Designing an antibody Fv against ribosomal protein bL21

The binder covered a surface made mostly of β-strands on the large ribosomal subunit protein bL21 from Planctomycetota. This surface mixed nonpolar leucines and valines with charged glutamate, lysine and arginine side chains. All structures and outcomes here were computed predictions, and none was checked by experiment.

Target sequence: MYAIICDGGRQYKVTEGLLVDIDYRETAETGDSIEFDRVLAIGADTGLKLGHPNVSGAKVTAEVVGLEQGKKVFIQKFSRRKNYDARTGHRQKYTRIVIKSINA

Starting antibody: VH: QVQLVQSGAEVKKPGASVKVSCKASGYTFDDYFLSWVRQAPGQGLEWMGWILTDSDRTNYAQKLQGRVTMTTDTSTSTAYMELRSLRSDDTAVYYCARGSEGLYLFFPLWGRGTLVTVSS VL: DIQMTQSPSSVSASVGDRVTITCRASQGDSYGLAWYQQKPGKAPKLLIYAASRLQSGVPSRFSGSGSGTDFTLTISSLQPEDFATYYCQQASVKSQTFGGGTKVEIK

Co-folded model of the target and the binder:
Amino acid sequence: MYAIICDGGRQYKVTEGLLVDIDYRETAETGDSIEFDRVLAIGADTGLKLGHPNVSGAKVTAEVVGLEQGKKVFIQKFSRRKNYDARTGHRQKYTRIVIKSINA
Amino acid sequence: QVQLVQSGAEVKKPGASVKVSCKASGYTFDDYFLSWVRQAPGQGLEWMGWILTDSDRTNYAQKLQGRVTMTTDTSTSTAYMELRSLRSDDTAVYYCARGSEGLYLFFPLWGRGTLVTVSS
Amino acid sequence: DIQMTQSPSSVSASVGDRVTITCRASQGDSYGLAWYQQKPGKAPKLLIYAASRLQSGVPSRFSGSGSGTDFTLTISSLQPEDFATYYCQQASVKSQTFGGGTKVEIK
């Protein structure tokens, strides 16, 4: 089962237990919980559930690992922002999270 | 397949330090939580802390803050745990344990353990 | 720090018995609980992750349930190889505390 979440104008394809680098959140500290209410889709073996624009009642929860800078991580990312793909900058800040649950 | 190969048993005196190594035999560039877990003779499992294998970010159990340092050398795929100011109650088997792809918070992979004996 | 209270501390059981082990966390977590099996002289082995998901290669007689603060490991029909010590563990970035263990012994 996976979810497509939206955060800060970016989309992420996530599965439970995945490490993900999202856009930097200055106030996020190690161990903090994050909830993503903007769930655009949920994919399961039983089929795809699409949001309009969000899947009603769906949530993705995550736990903050910490700040990441200037490193590439082997995770799945989805972005519709043209500038995100064009900006391969050095030292860009990210908040690393681990996906804990996907609830429909 | 990734295996975790730990350094050999050690005997130390109180007040000394010990540094245990944990080498991944598979090749990976991904960050993983690598936890150190110890078990005193006849006792349960005690979590000591974790390190992310590439970024070197650490989080230590509160009981061990100030006495433990965890590091990694990504060029050799080796993690290290150093415990300082050893006491007799630090006698234990020390395990490294690691997540795998899609199981970052859980430990399907364990080293065989390293016995550290602290005796006078 | 999250505390994990595991009960019972030991179970005396026969082959074929249903064995139930419980774990209570001091703080709720709807996802982050694992169960491990450990035999003497061996490293722990992951059985159940995310409270109820069976790890690859683990027999289906093992099952996990629960959420929030209360979790259960069940062995539906105990086999000779299941005599071991079982640990629950919170799987959190902040803390990865283990329960005190449950020793399953032959009756």
């Amino acid at each position: 089962m996976y979810a497509i979440i939206c955060d800060g104008g970016r989309q992420y394809k996530v599965t439970e237990g995945l490490l993900v680098d999202i856009d930097y959140r200055e106030t996020a500290e190690t161990g903090d919980s994050i909830e993503f209410d903007r769930v655009l889709a949920i994919g399961a073996d039983t089929g795809l559930k699409l949001g309009h624009p969000n899947v009603s009642g769906a949530k993705v929860t995550a736990e903050v690992v910490g700040l990441e800078q200037g490193k590439k991580v082997f995770i799945q990312k989805f972005s519709r922002r043209k500038n995100y793909d064009a900006r391969t900058g050095h030292r860009q800040k990210y908040t690393r999270i681990v996906i804990k649950s996907i609830n429909a | 397949q990734v295996q975790l190969v730990q350094s050999g048993a050690e005997v130390k005196k109180p007040g000394a330090s010990v540094k245990v190594s944990c080498k991944a035999s598979g090749y990976t560039f991904d960050d993983y939580f690598l936890s150190w877990v110890r078990q005193a003779p006849g006792q349960g499992l005690e979590w000591m802390g974790w390190i992310l294998t590439d970024s070197d970010r650490t989080n230590y159990a509160q009981k061990l803050q100030g006495r433990v340092t965890m590091t990694t050398d990504t060029s050799t795929s080796t993690a290290y745990m150093e415990l300082r100011s050893l006491r007799s109650d630090d006698t234990a088997v020390y395990y490294c344990a690691r997540g795998s792809e899609g199981l970052y918070l859980f430990f399907p992979l364990w080293g065989r353990g390293t016995l550290v004996t602290v005796s006078s | 720090d999250i505390q994990m209270t595991q009960s019972p501390s030991s179970v005396s059981a026969s082959v074929g018995d249903r064995v139930t082990i419980t774990c209570r966390a001091s703080q709720g977590d709807s996802y982050g609980l694992a169960w491990y099996q450990q035999k003497p002289g061996k490293a722990p082995k992951l059985l159940i992750y995310a409270a109820s998901r069976l790890q690859s290669g683990v027999p289906s007689r093992f099952s996990g349930s629960g959420s929030g603060t209360d979790f259960t490991l069940t062995i539906s029909s105990l086999q000779p190889e299941d005599f071991a010590t079982y640990y629950c563990q919170q799987a959190s970035v902040k803390s990865q505390t283990f329960g005190g263990g449950t020793k399953v012994e032959i009756k």

Numbering runs sequentially along each chain, and antibody residues are marked heavy-chain or light-chain. At the start, the heavy chain lay over the target's Leu19, Val65 and Val98, while the light chain reached its Glu16, Glu63 and Lys100. Each trial made one edit to the best design so far, called the reference, and was compared with it.

Trial 1. The predicted consequence of heavy-chain Leu105Ile, in CDR-H3, was weakened binding. Leucine had rested against the target's Val98 and Lys100, and isoleucine touched the same pair, so the contacts did not explain the loss. Isoleucine branches closer to the backbone, which may have suited the loop less well. The reference kept leucine.

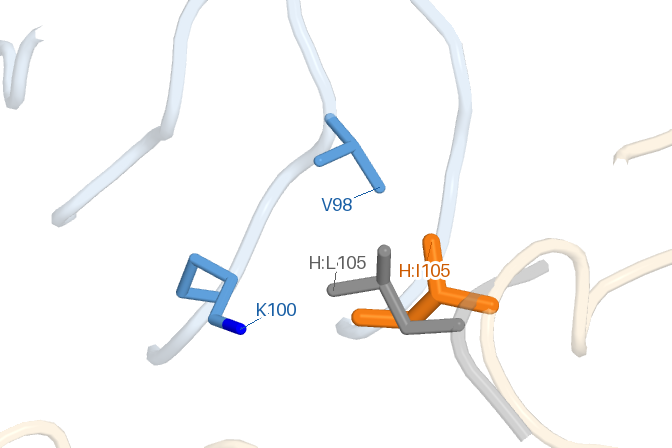
Heavy-chain Leu105Ile beside target Val98 and Lys100, with the old side chain gray, the new one orange and target residues blue. In every panel, a dashed line is a polar contact in that particular model; only those that persist from model to model count as bonds in the text.

Trial 2. Swapping in heavy-chain Tyr104Lys, in CDR-H3, gave a stronger predicted binder. Tyrosine had lain against the target's Gly17 and Leu19, whereas lysine touched only Leu19. Elsewhere, heavy-chain Leu52 gained contact with target Arg96, and heavy-chain Leu103 with target Glu16. Lysine formed no salt bridge, but its hydrocarbon stem can pack against a leucine, and its flexibility perhaps let the neighbouring residues settle closer. This design became the reference.

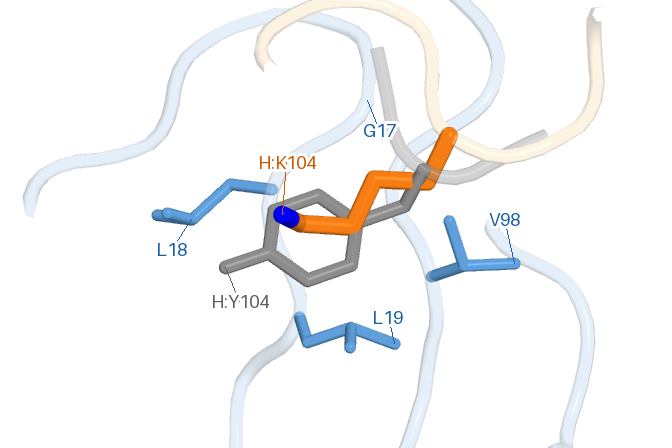
Heavy-chain Tyr104Lys with target Gly17, Leu18, Leu19 and Val98.

Trial 3. For modelled binding, light-chain Tyr31Asn, in CDR-L1, was detrimental. The tyrosine had packed against target Lys100, while the shorter asparagine only grazed Lys100 and Ser101. Heavy-chain Leu105 picked up contact with that lysine, but heavy-chain Leu52 and Arg57 lost their packing on target Arg96 and Leu67, respectively. A ring offers a broad face to a lysine's long side chain, which a small amide probably could not replace. Tyrosine stayed.

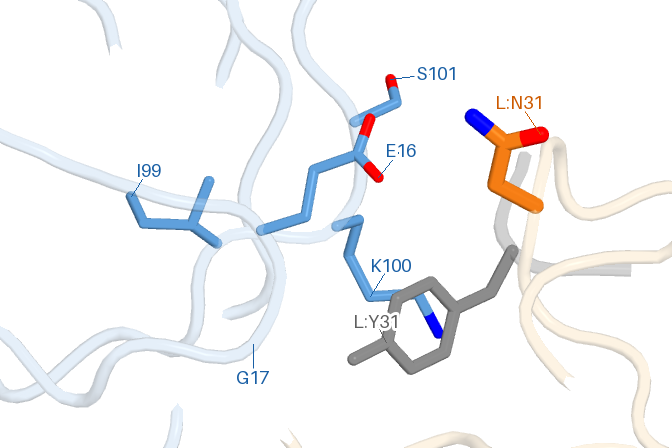
Light-chain Tyr31Asn among target Glu16, Gly17, Lys100 and Ser101.

Trial 4. I'd call light-chain Ser92Pro, in CDR-L3, a loser for predicted binding. Serine had hydrogen-bonded to target Glu63, which proline scarcely reached. Two nearby backbone hydrogen bonds also disappeared, from light-chain Ala91 to target Lys100 and from light-chain Lys94 to target Glu63. Proline has neither a hydroxyl nor a backbone NH, and its rigid ring may have shifted the surrounding loop. The edit was dropped.

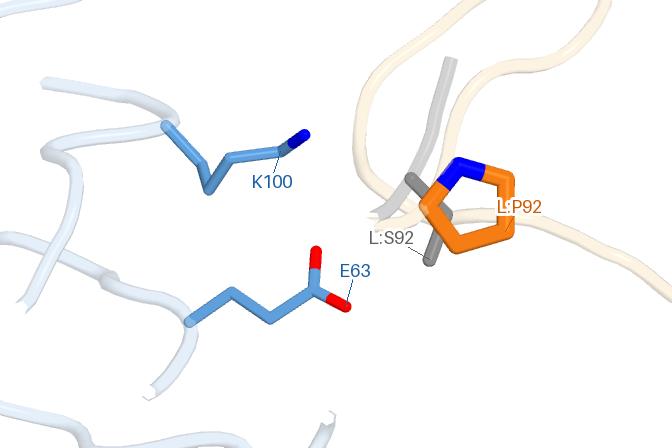
Light-chain Ser92Pro near target Glu63 and Lys100.

Trial 5. Light-chain Val93Arg, in CDR-L3, greatly weakened predicted binding. Valine had packed against the target's Glu63 and Val65 while making a backbone hydrogen bond to Glu63. With arginine, the binder could not be placed reliably, so no new contacts could be read. A positive charge might seem a natural partner for the glutamate, but this long side chain was probably a poor fit for the space. Valine was retained.

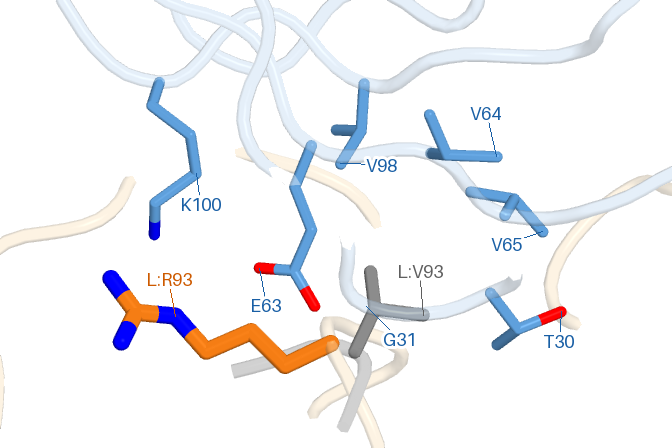
Light-chain Val93Arg with target Glu63, Val64, Val65 and Val98.

Trial 6. Swapping in light-chain Tyr31Phe left a weaker predicted binder. Phenylalanine preserved the packing on target Lys100, although heavy-chain Leu103 lost touch with target Glu16. A ring alone was therefore not enough. The missing hydroxyl seemed to matter, but it had shown no hydrogen bond to the target, so its role remained unclear. The reference was unchanged.

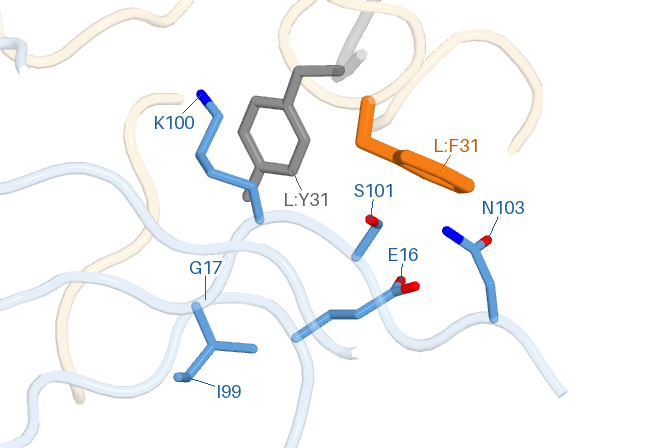
Light-chain Tyr31Phe alongside target Glu16, Gly17, Lys100 and Ser101.

Trial 7. For predicted binding, heavy-chain Ser55Glu, in CDR-H2, was detrimental. In the reference, serine hydrogen-bonded to target Glu68, and the edit put a second negative charge beside that residue. Heavy-chain Leu52, Arg57 and Leu103 lost packing on target Arg96, Leu67 and Glu16, respectively, while heavy-chain Lys104 and Leu105 gained it on target Gly17 and Lys100. Repulsion between the carboxylates was the likely cause of the decline. Serine remained.

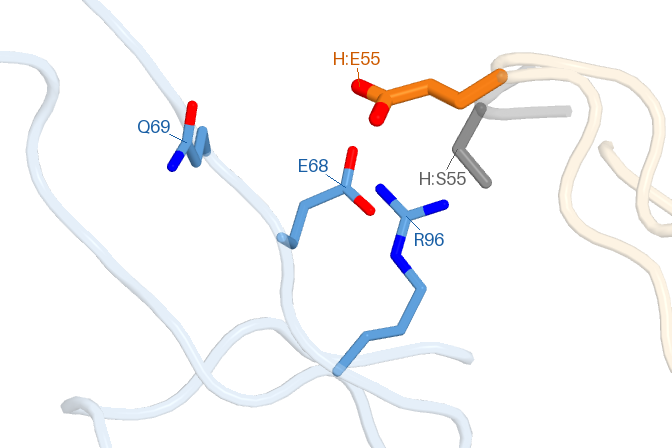
Heavy-chain Ser55Glu near target Glu68, Gln69 and Arg96.

Trial 8. Light-chain Ser92Tyr came out a loser for modelled binding. Tyrosine leaned against target Glu63 without reproducing serine's hydrogen bond. The backbone bond from light-chain Ala91 to target Lys100 vanished, as did the contact of heavy-chain Leu103 with target Glu16. Proline had cost the same two hydrogen bonds, suggesting that this position needed a small donor held close to the backbone. The edit was discarded.

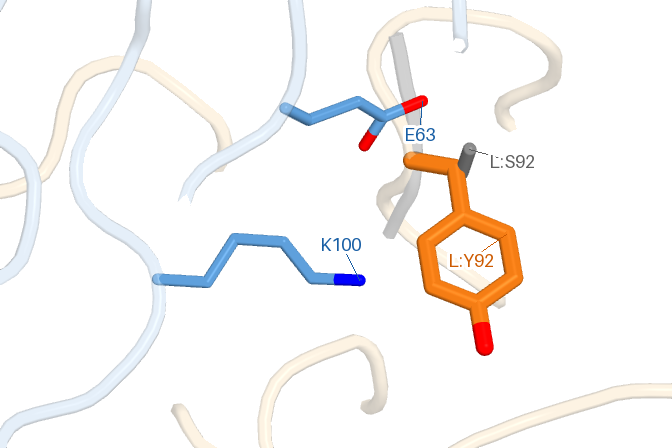
Light-chain Ser92Tyr beside target Glu63 and Lys100.

Trial 9. The computed consequence of heavy-chain Ser55Gly was roughly preserved binding. Glycine gave up the hydrogen bond to target Glu68 and made no lasting contact. Heavy-chain Leu52 traded target Arg96 for Leu19, and heavy-chain Arg57 left target Val65. The serine's bond thus seemed dispensable, supporting the idea that glutamate had hurt through its charge. With no clear gain, the reference stood.

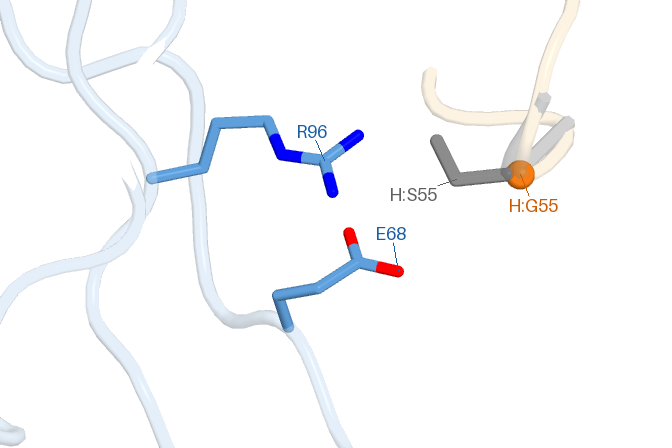
Heavy-chain Ser55Gly with target Glu68 and Arg96.

Trial 10. Swapping in light-chain Val93Tyr produced a far weaker predicted binder. Valine's close fit against target Glu63 and Val65 gave way to a complex too uncertain to interpret. Tyrosine is neutral, so charge could not explain both this result and the one with arginine. Bulk was the more plausible common cause. Valine stayed.

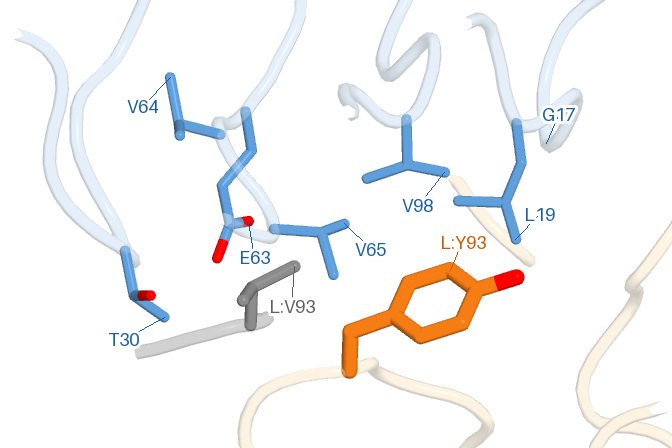
Light-chain Val93Tyr among target Leu19, Glu63, Val65 and Val98.

Trial 11. For computed binding, heavy-chain Ser55Asp was detrimental. Aspartate formed a salt bridge with target Arg96, but it also replaced the hydrogen bond to target Glu68 with a close approach of like charges. Heavy-chain Leu52, Arg57 and Leu103 lost the same packing as they had with glutamate. The new salt bridge apparently could not pay for these costs, a reminder to inspect every neighbour of an added charge. The edit was set aside.

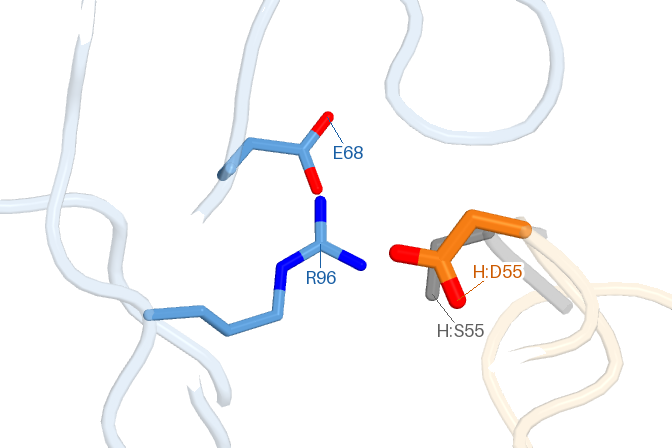
Heavy-chain Ser55Asp near target Glu68 and Arg96.

Trial 12. I'd call light-chain Val93Leu about neutral for predicted binding. Leucine kept both the backbone hydrogen bond to target Glu63 and the packing on Glu63 and Val65. Some heavy-chain packing shifted toward target Gly17 and Leu19 and away from Arg96, while heavy-chain Ser55 and light-chain Lys94 each lost a hydrogen bond. The site seemed to accept a slightly larger aliphatic group without rewarding it. The reference kept valine.

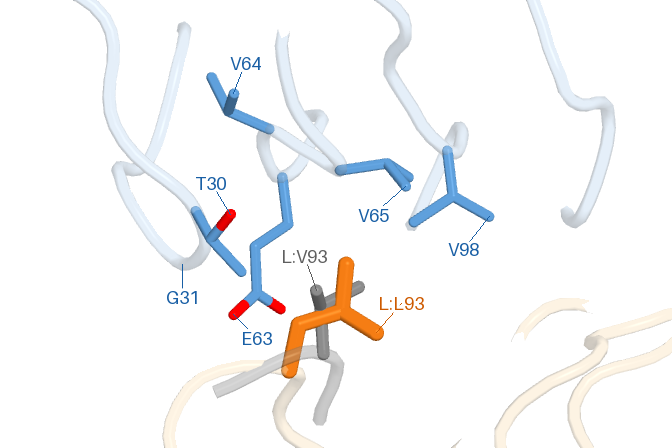
Light-chain Val93Leu with target Glu63, Val64, Val65 and Val98.

Trial 13. Light-chain Asp29Gly, in CDR-L1, weakened modelled binding. Aspartate had formed a salt bridge with target Lys100 while sitting close to the like-charged target Glu63. Glycine removed both interactions and held no contact of its own. Here the attraction seemingly outweighed the repulsion, although glycine's extra flexibility could also have contributed. Aspartate was retained.

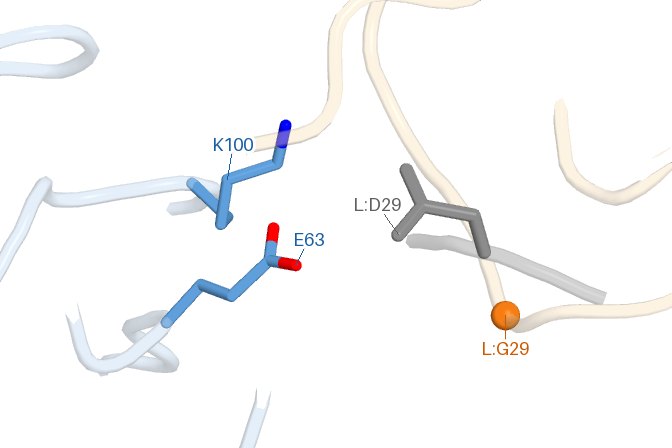
Light-chain Asp29Gly near target Glu63 and Lys100.

Trial 14. Swapping in heavy-chain Leu103Tyr, in CDR-H3, made a stronger predicted binder. Leucine had simply touched target Glu16, whereas tyrosine hydrogen-bonded to it and packed against both Glu16 and Gly17. Next door, heavy-chain Lys104 gained a backbone-to-backbone hydrogen bond with target Gly17 and moved its packing from Leu19 to Leu18. Glycine leaves room for a flat ring, and a hydroxyl suits a carboxylate, which plausibly explained the gain. This design became the reference, carrying heavy-chain Lys104 with it.

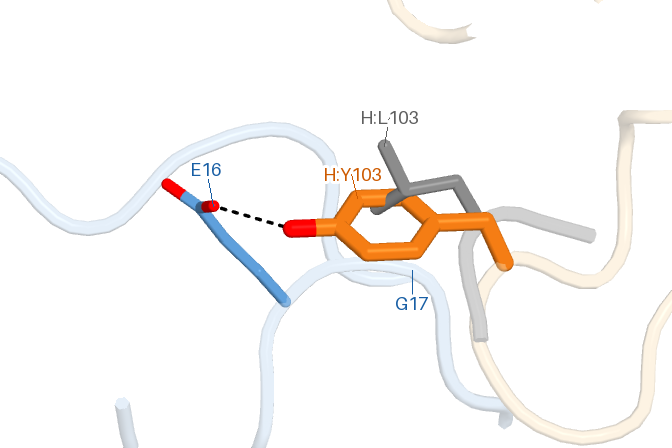
Heavy-chain Leu103Tyr beside target Glu16 and Gly17.

Trial 15. For predicted binding, heavy-chain Tyr32Asn, in CDR-H1, was beneficial. Neither side chain made a persistent contact with the target. However, heavy-chain Trp50 and Leu52 gained packing on target Val65, and heavy-chain Lys104 regained target Leu19. The effect was presumably indirect, with the smaller residue perhaps letting adjacent loops sit closer to this nonpolar patch. The edit was carried forward.

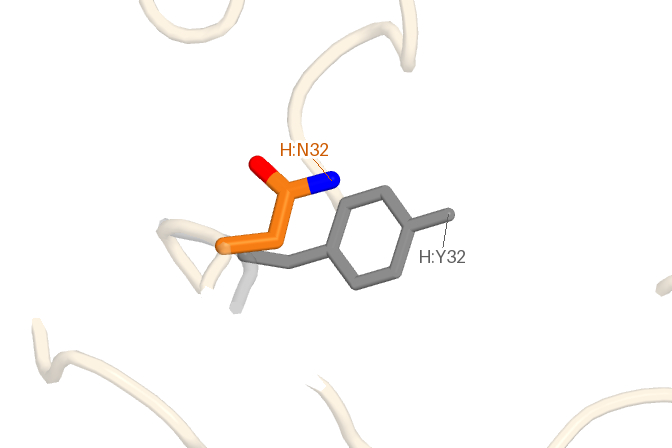
Heavy-chain Tyr32Asn, with no target residue close enough to be drawn.

The best design overall combined heavy-chain Tyr32Asn+Leu103Tyr+Tyr104Lys with the original light chain. It was predicted to bind far better than the starting antibody, and its interface was modelled with confidence.

Final antibody: VH: QVQLVQSGAEVKKPGASVKVSCKASGYTFDDNFLSWVRQAPGQGLEWMGWILTDSDRTNYAQKLQGRVTMTTDTSTSTAYMELRSLRSDDTAVYYCARGSEGYKLFFPLWGRGTLVTVSS VL: DIQMTQSPSSVSASVGDRVTITCRASQGDSYGLAWYQQKPGKAPKLLIYAASRLQSGVPSRFSGSGSGTDFTLTISSLQPEDFATYYCQQASVKSQTFGGGTKVEIK

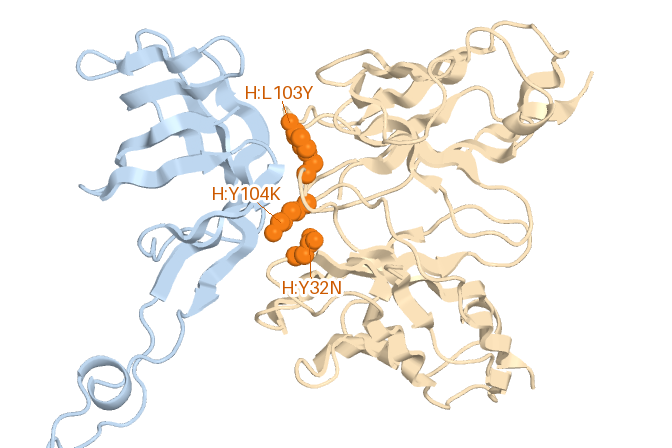
The whole final complex, with the target pale blue, the binder pale orange and side chains that differ from the start shown as orange spheres.

What did this target want from a binder? The predictions favored nonpolar cover for its Leu19, Val65 and Val98, supplied by heavy-chain Phe33, Trp50, Leu52 and Leu105, though only the last was varied. Along the target's Glu16 to Leu19 stretch, they favored a hydrogen-bonding tyrosine at heavy-chain 103 and a flexible lysine at heavy-chain 104. Just outside the interface, asparagine did better than tyrosine at heavy-chain 32.

Around target Glu63 and Lys100, the predictions favored the existing light-chain residues: aspartate at 29 for its salt bridge, tyrosine at 31 for packing, serine at 92 as a small donor, and valine or leucine at 93 for a compact fit. They disfavored acidic residues at heavy-chain 55, where serine or glycine served, as well as isoleucine at heavy-chain 105 and proline or tyrosine at light-chain 92. Most strongly, they argued against bulky arginine or tyrosine at light-chain 93.